# Mutating a nanobody against YoeB

A histidine, flanked in its loop by a second histidine and a lysine, is the landmark of this site on YoeB, a putative mRNA interferase from Enterobacterales.

Target sequence: MTPRITPEAQADIDFWKQNDPKVKQKIDTLVRDALEHPFQGLGKPEALKHHKPLWSRRITKEHRLVYYIKDDSLIIVSCRYHYVNL

Starting nanobody: EVQLVESGGGLVQPGRSLTLSCAASGFTVSTNWMGWYRQAPGKQRELVAAIIDDVISYADSVKGRFTISRDNAKNSIYLQMNSLRPEDTALYYCARLVLSGGIYALVWGQGTQVTVSS

Predicted complex (target, then binder):
Amino acid sequence: MTPRITPEAQADIDFWKQNDPKVKQKIDTLVRDALEHPFQGLGKPEALKHHKPLWSRRITKEHRLVYYIKDDSLIIVSCRYHYVNL
Amino acid sequence: EVQLVESGGGLVQPGRSLTLSCAASGFTVSTNWMGWYRQAPGKQRELVAAIIDDVISYADSVKGRFTISRDNAKNSIYLQMNSLRPEDTALYYCARLVLSGGIYALVWGQGTQVTVSS
Repeated sequence: MTPRITPEAQADIDFWKQNDPKVKQKIDTLVRDALEHPFQGLGKPEALKHHKPLWSRRITKEHRLVYYIKDDSLIIVSCRYHYVNL
Repeated sequence: EVQLVESGGGLVQPGRSLTLSCAASGFTVSTNWMGWYRQAPGKQRELVAAIIDDVISYADSVKGRFTISRDNAKNSIYLQMNSLRPEDTALYYCARLVLSGGIYALVWGQGTQVTVSS
């Protein structure tokens, strides 16, 4: 499976690289895990039923990795902040 | 300025069809998560259908009856509603999910009323 990163997600990644490398390392671990099994594994993967077809994994209490699957690509759309009931 | 304008609602009999339209301005629908939500009286707002890229999802209650589509040239999304039932009566909203700027937020239109009654 091929990872793809939106411009918004890249900005989040750059923020973590500069401000908290441990969070960046956690994101790398979650992305690697999601590439092998996108719907199960680390970070309590959860389908966002109110925002289908998006999935999330927990980075920290405050931050989530948000992604969707298209063909053989994992598309990362955000990895900073937490979705709230919209 | 980002705007979403819904249209196409009305009063229809059970079993009939309607098509809702959502015209977007201030952003490009083809590169955004777009969804249709509905809110019936006394109920919470619920996702009905969504499109991101070429990936489409539906609520179980509308699968097989409703179809979401996108027209990139008109910067619009649509909801074709077939075999309408009284329980489909709701205010229908077009929405964009914004994931940038550190805030997850839905941008809503004003809504269009669909009433399914004998």

All structures and binding outcomes here are predicted, not measured. Numbering is sequential along each chain and follows no antibody scheme. Every mutation is in the nanobody, and each variant is compared with the parent, the best design so far.

## W33D

Incorporating W33D is predicted to reduce affinity. In CDR1, Trp33 rests against the target's His51 and Leu54 and hydrogen-bonds to the backbone of its Lys52. The variant has no reliable pose, plausibly because aspartate supplies neither the broad ring nor its hydrogen-bond donor.

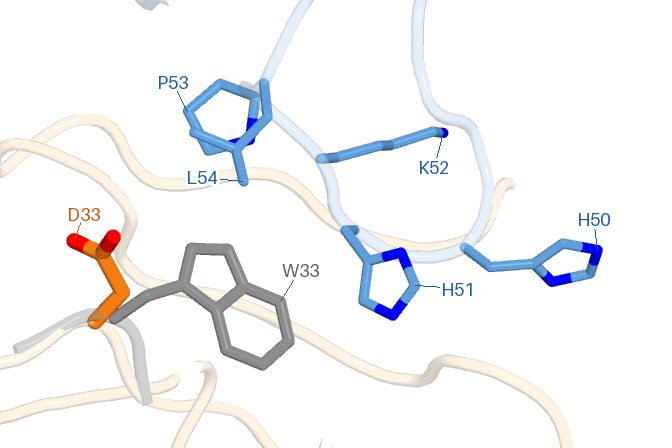
W33D overlaid on the parent's pose, with the old side chain gray, the new one orange and target residues His50 to Leu54 blue. The close-ups each come from a single predicted structure, whose polar contacts are dashed; the text follows the consensus of the predictions, so the two can differ.

## G102Y

With G102Y, modelled binding stays about where it was. Gly102 in CDR3 only grazes target Tyr81, whereas tyrosine packs against it. The added contact brings no evident benefit, so the parent is kept.

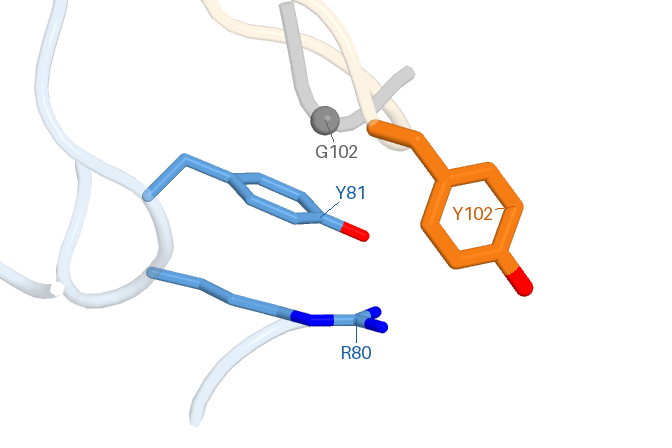
G102Y beside target Arg80 and Tyr81.

## A50I

The computed verdict on A50I is detrimental. Ala50 in CDR2 lies just within reach of target Lys52. A bulky, branched isoleucine may crowd this spot, which would explain why the variant's placement becomes uncertain.

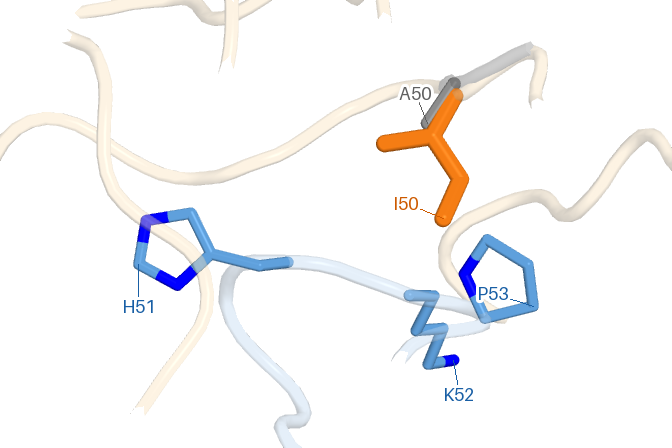
A50I overlaid on the parent's pose, near target His51, Lys52 and Pro53.

## L97V

Introducing L97V is expected to lower affinity. Leu97 in CDR3 brushes target His51, Leu54 and Leu86, and no dependable pose emerges with valine. The shorter side chain may fall short of them, although such light contacts explain little.

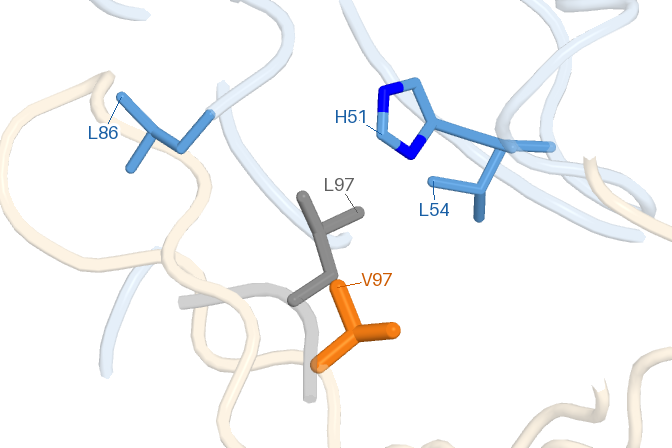
L97V among target His51, Leu54 and Leu86.

## S57I

When it comes to S57I, predicted binding gets worse. Ser57 in CDR2 sits against target Lys52, while the variant's contacts are uncertain. A small polar group probably suits this charged neighbour better than a larger hydrocarbon does.

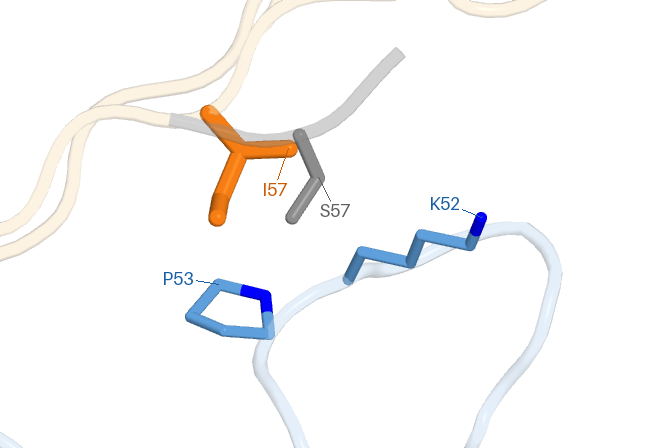
S57I beside target Lys52 and Pro53.

## L106N

The L106N variant is predicted to be detrimental. Leu106 in CDR3 packs against target His51 and Leu86. Asparagine leaves the complex poorly defined, perhaps because its amide is a poor partner for the target's nonpolar leucine.

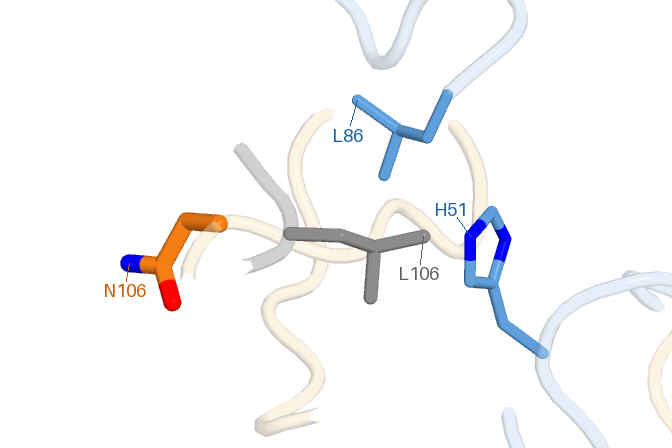
L106N overlaid on the parent's pose, near target His51 and Leu86.

## L106T

Incorporating L106T is expected to reduce affinity. Threonine cannot be placed reliably against target His51 and Leu86. Together with the asparagine variant, this suggests that leucine's reach and nonpolar surface matter here.

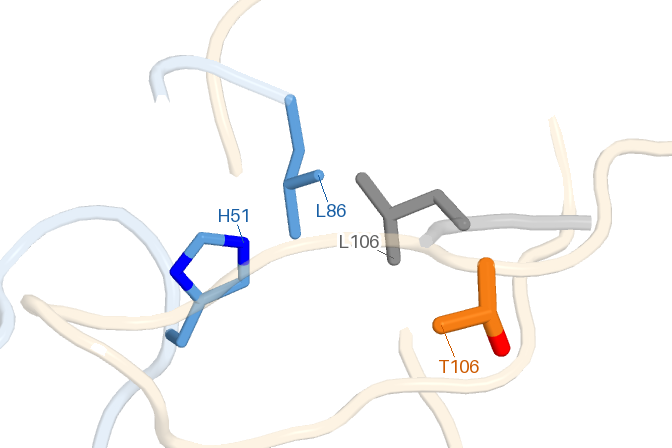
L106T overlaid on the parent's pose, near target His51 and Leu86.

## W33S

With W33S, modelled binding weakens. Serine is too small to reproduce the ring's packing against target His51 and Leu54, and no trustworthy pose results. Since serine is neutral, losing tryptophan probably explains both Trp33 variants better than charge does.

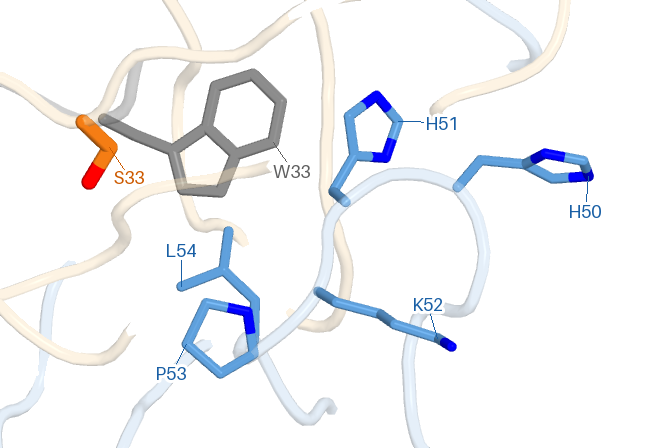
W33S overlaid on the parent's pose, along target residues His50 to Leu54.

## G102L

The computed verdict on G102L is inconsequential. Leucine packs against target Tyr81, which glycine only skims. Meanwhile, the nanobody's Tyr104 gains a hydrogen bond to the backbone of target Arg80 and loses its packing against target Ser78. As with tyrosine, covering Tyr81 yields no net advantage, and Gly102 stays.

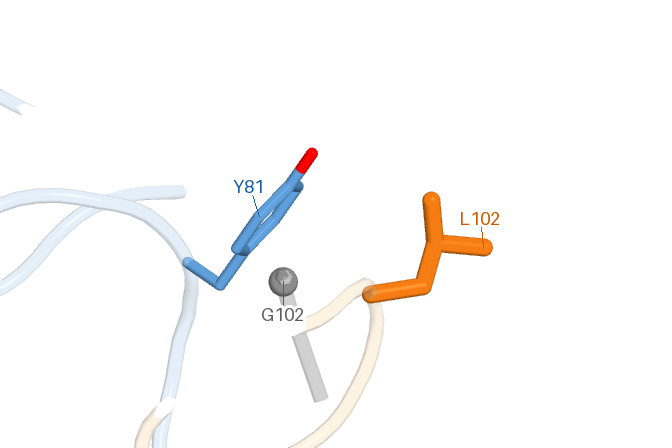
G102L beside target Tyr81.

## I52P

Introducing I52P is predicted to lower affinity. Ile52 in CDR2 nestles against the rings of target Pro53 and Tyr68. The variant has no settled pose; proline offers less reach and may also distort the loop's backbone.

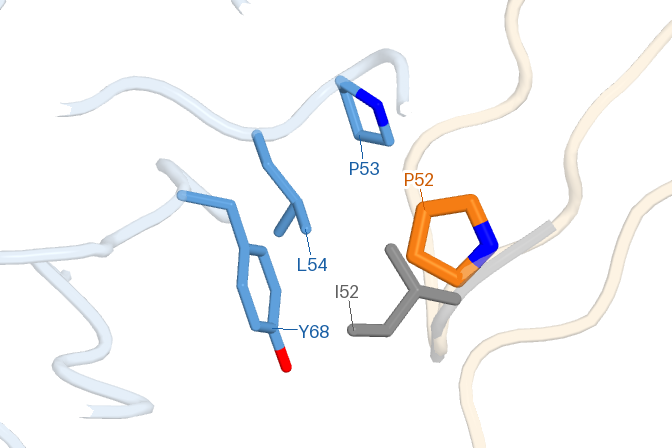
I52P overlaid on the parent's pose, near target Pro53, Leu54 and Tyr68.

## I52M

As for I52M, computed binding gets worse. Methionine is also hydrophobic, yet the packing against target Pro53 and Tyr68 can no longer be assigned with confidence. Isoleucine's compact, branched shape seems to count as well.

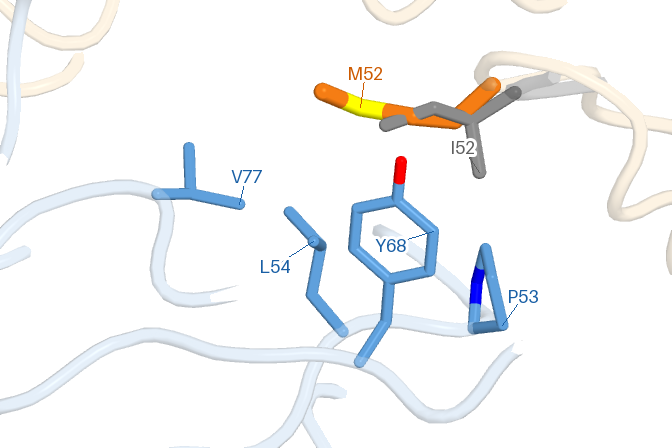
I52M among target Pro53, Leu54, Tyr68 and Val77.

## L99V

The L99V mutation is predicted to make little difference. Leu99 in CDR3 lightly touches target Val77 and Ser78, whereas valine leans against target Glu8. The exchange appears roughly even and is not carried forward.

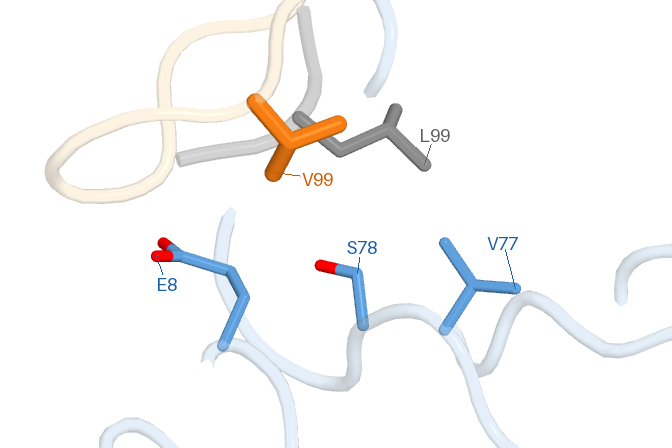
L99V near target Glu8, Val77 and Ser78.

## S100D

Incorporating S100D is expected to reduce affinity. Ser100 in CDR3 has no persistent target contact, and the variant's pose is uncertain, so contacts offer no explanation. Aspartate's added bulk, or repulsion from nearby target Glu8, could be responsible.

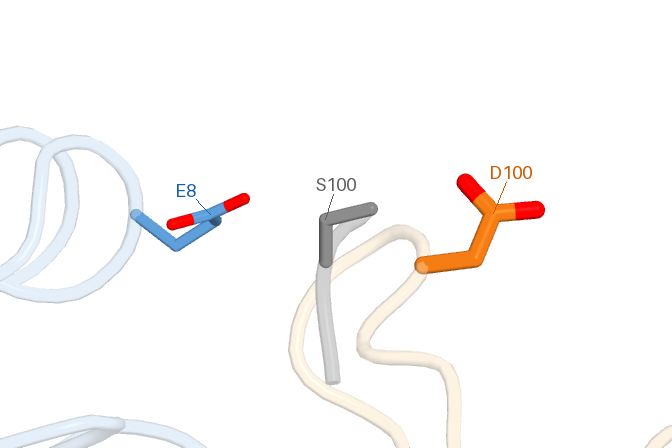
S100D overlaid on the parent's pose, near target Glu8.

## A50Q

With A50Q, predicted binding declines. Alanine's faint contact with target Lys52 gives way to an ill-defined complex. Polar glutamine and nonpolar isoleucine fare alike, which points to limited room.

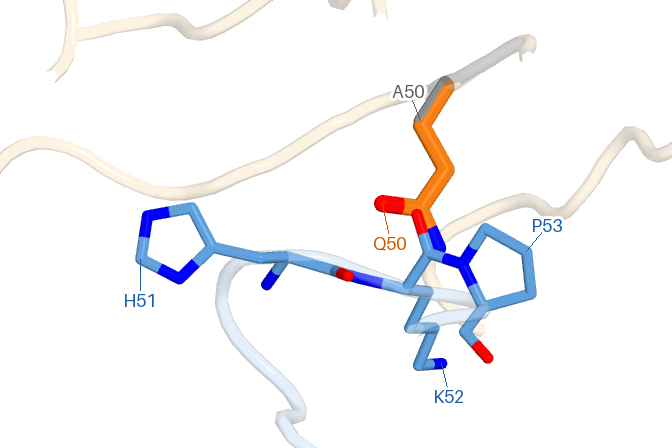
A50Q overlaid on the parent's pose, near target His51, Lys52 and Pro53.

## D54Q

The modelled verdict on D54Q is detrimental. Asp54 in CDR2 forms a salt bridge with target Lys70. Neutral glutamine cannot preserve that charge pairing, a likely reason why the variant lacks a convincing pose.

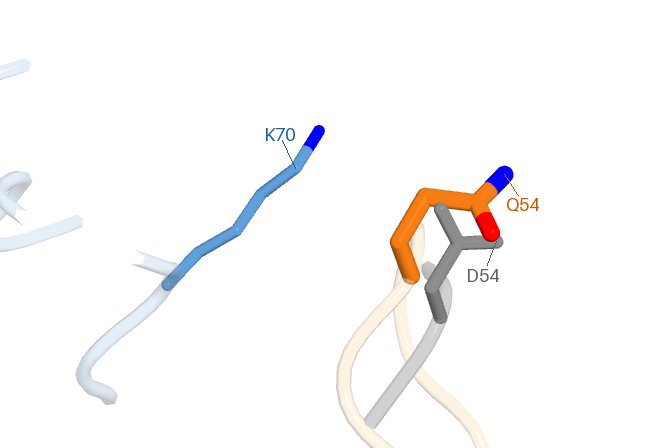
D54Q beside target Lys70.

## I52F

Introducing I52F is predicted to weaken binding. No clear arrangement replaces isoleucine's fit against target Pro53 and Tyr68. The rigid phenyl ring may be too large, again suggesting that this position selects for shape.

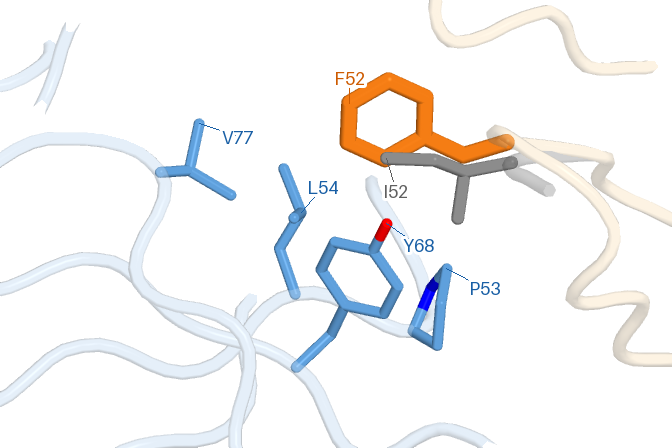
I52F among target Pro53, Leu54, Tyr68 and Val77.

## S100G

When it comes to S100G, predicted binding gets far better, and this variant becomes the parent. Where serine has no steady contact, glycine lightly touches target Glu8, Asp12, Val77 and Ser78.

The larger change is next door. The nanobody's Gly101 gains a backbone-to-backbone hydrogen bond with target Glu8, and the backbones of Gly101 and Gly102 both bond to target Asp12. Its Tyr104, meanwhile, stops packing against target Val66 and Ser78. Glycine takes little room and permits backbone angles that other residues disfavor, so it probably lets CDR3 settle against the target's helix.

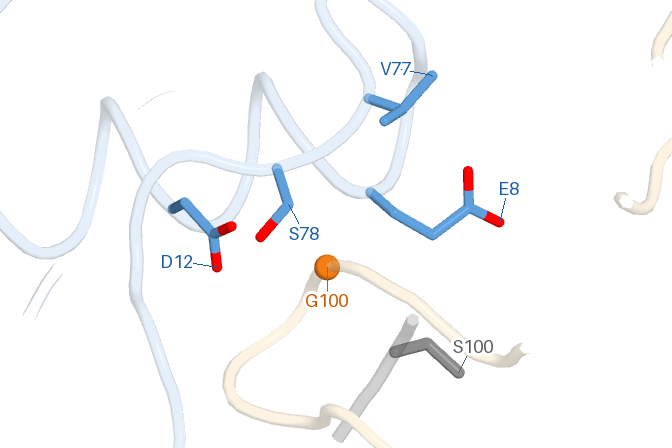
S100G near target Glu8, Asp12, Val77 and Ser78.

## Y104N

The computed verdict on Y104N is beneficial, and it joins S100G in the parent. Before the mutation, Tyr104 in CDR3 lies against target Tyr81 and His82. Asparagine instead hydrogen-bonds to the backbones of target Arg80 and His82 and packs against target Leu86, as the nanobody's Leu97 now does too. A short amide seems to match this loop's exposed backbone better than a large ring.

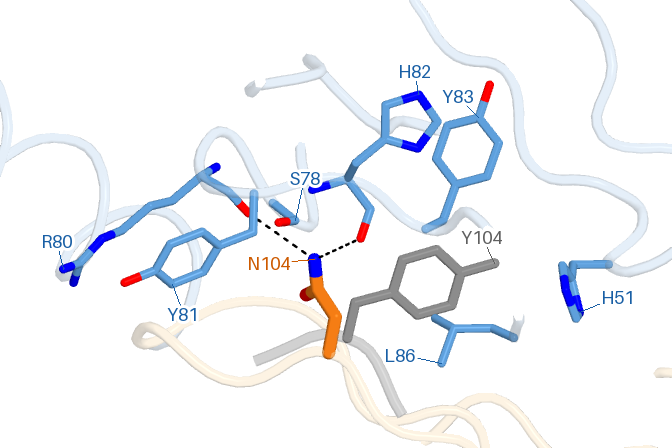
Y104N among target residues including Arg80, Tyr81, His82 and Leu86.

## G100S

Incorporating G100S is predicted to reduce affinity sharply, so the parent stands. Of glycine's light contacts, serine keeps only target Glu8. The hydrogen bonds from the nanobody's Gly101 and Gly102 to the target helix vanish, and renewed packing of its Leu106 against target His51 does not compensate. This reversal indicates that Gly100 still matters with Asn104 present.

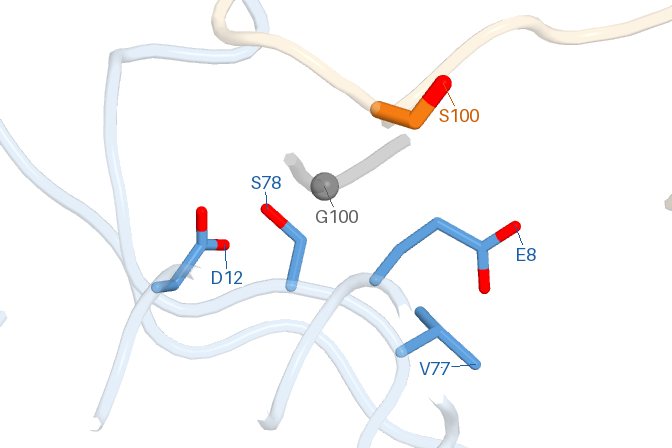
G100S near target Glu8, Asp12, Val77 and Ser78.

## S100G with Y104N

The best design carries S100G and Y104N. It is predicted to bind far better than the starting nanobody, with a confidently modelled interface.

Final nanobody: EVQLVESGGGLVQPGRSLTLSCAASGFTVSTNWMGWYRQAPGKQRELVAAIIDDVISYADSVKGRFTISRDNAKNSIYLQMNSLRPEDTALYYCARLVLGGGINALVWGQGTQVTVSS

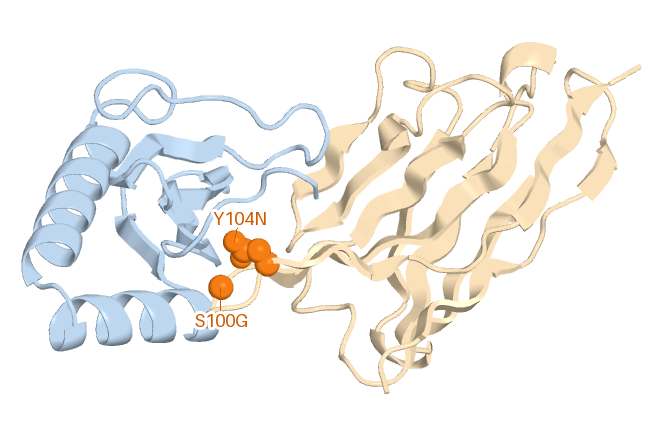
The final complex, with YoeB pale blue, the nanobody pale orange and the S100G and Y104N mutations as orange spheres.

## What YoeB wants from a binder

The predictions favor large hydrophobic side chains around the target's histidine loop. The nanobody's Trp33 and framework Leu47 cover it, while Tyr37 adds hydrogen bonds, and Leu97 and Leu106 meet the neighbouring target Leu86. In CDR2, they favor branched Ile52 against target Pro53 and Tyr68, and acidic Asp54 opposite target Lys70. The nanobody's Asp53 and Val55 share that patch, although they, like Tyr37 and Leu47, are untested by mutation.

In CDR3, the predictions reward backbone hydrogen bonds: glycine at position 100 appears to let the loop reach target Glu8 and Asp12, and asparagine at 104 engages the main chain of target Arg80 and His82. Extra bulk at nanobody position 102, or valine at 99, offers no computed gain.

The changes to avoid, on these predictions, are enlarging the nanobody's Ala50, Ser57 or Gly100, shrinking Trp33 or Leu97, reshaping Ile52, neutralizing Asp54 and making Leu106 polar.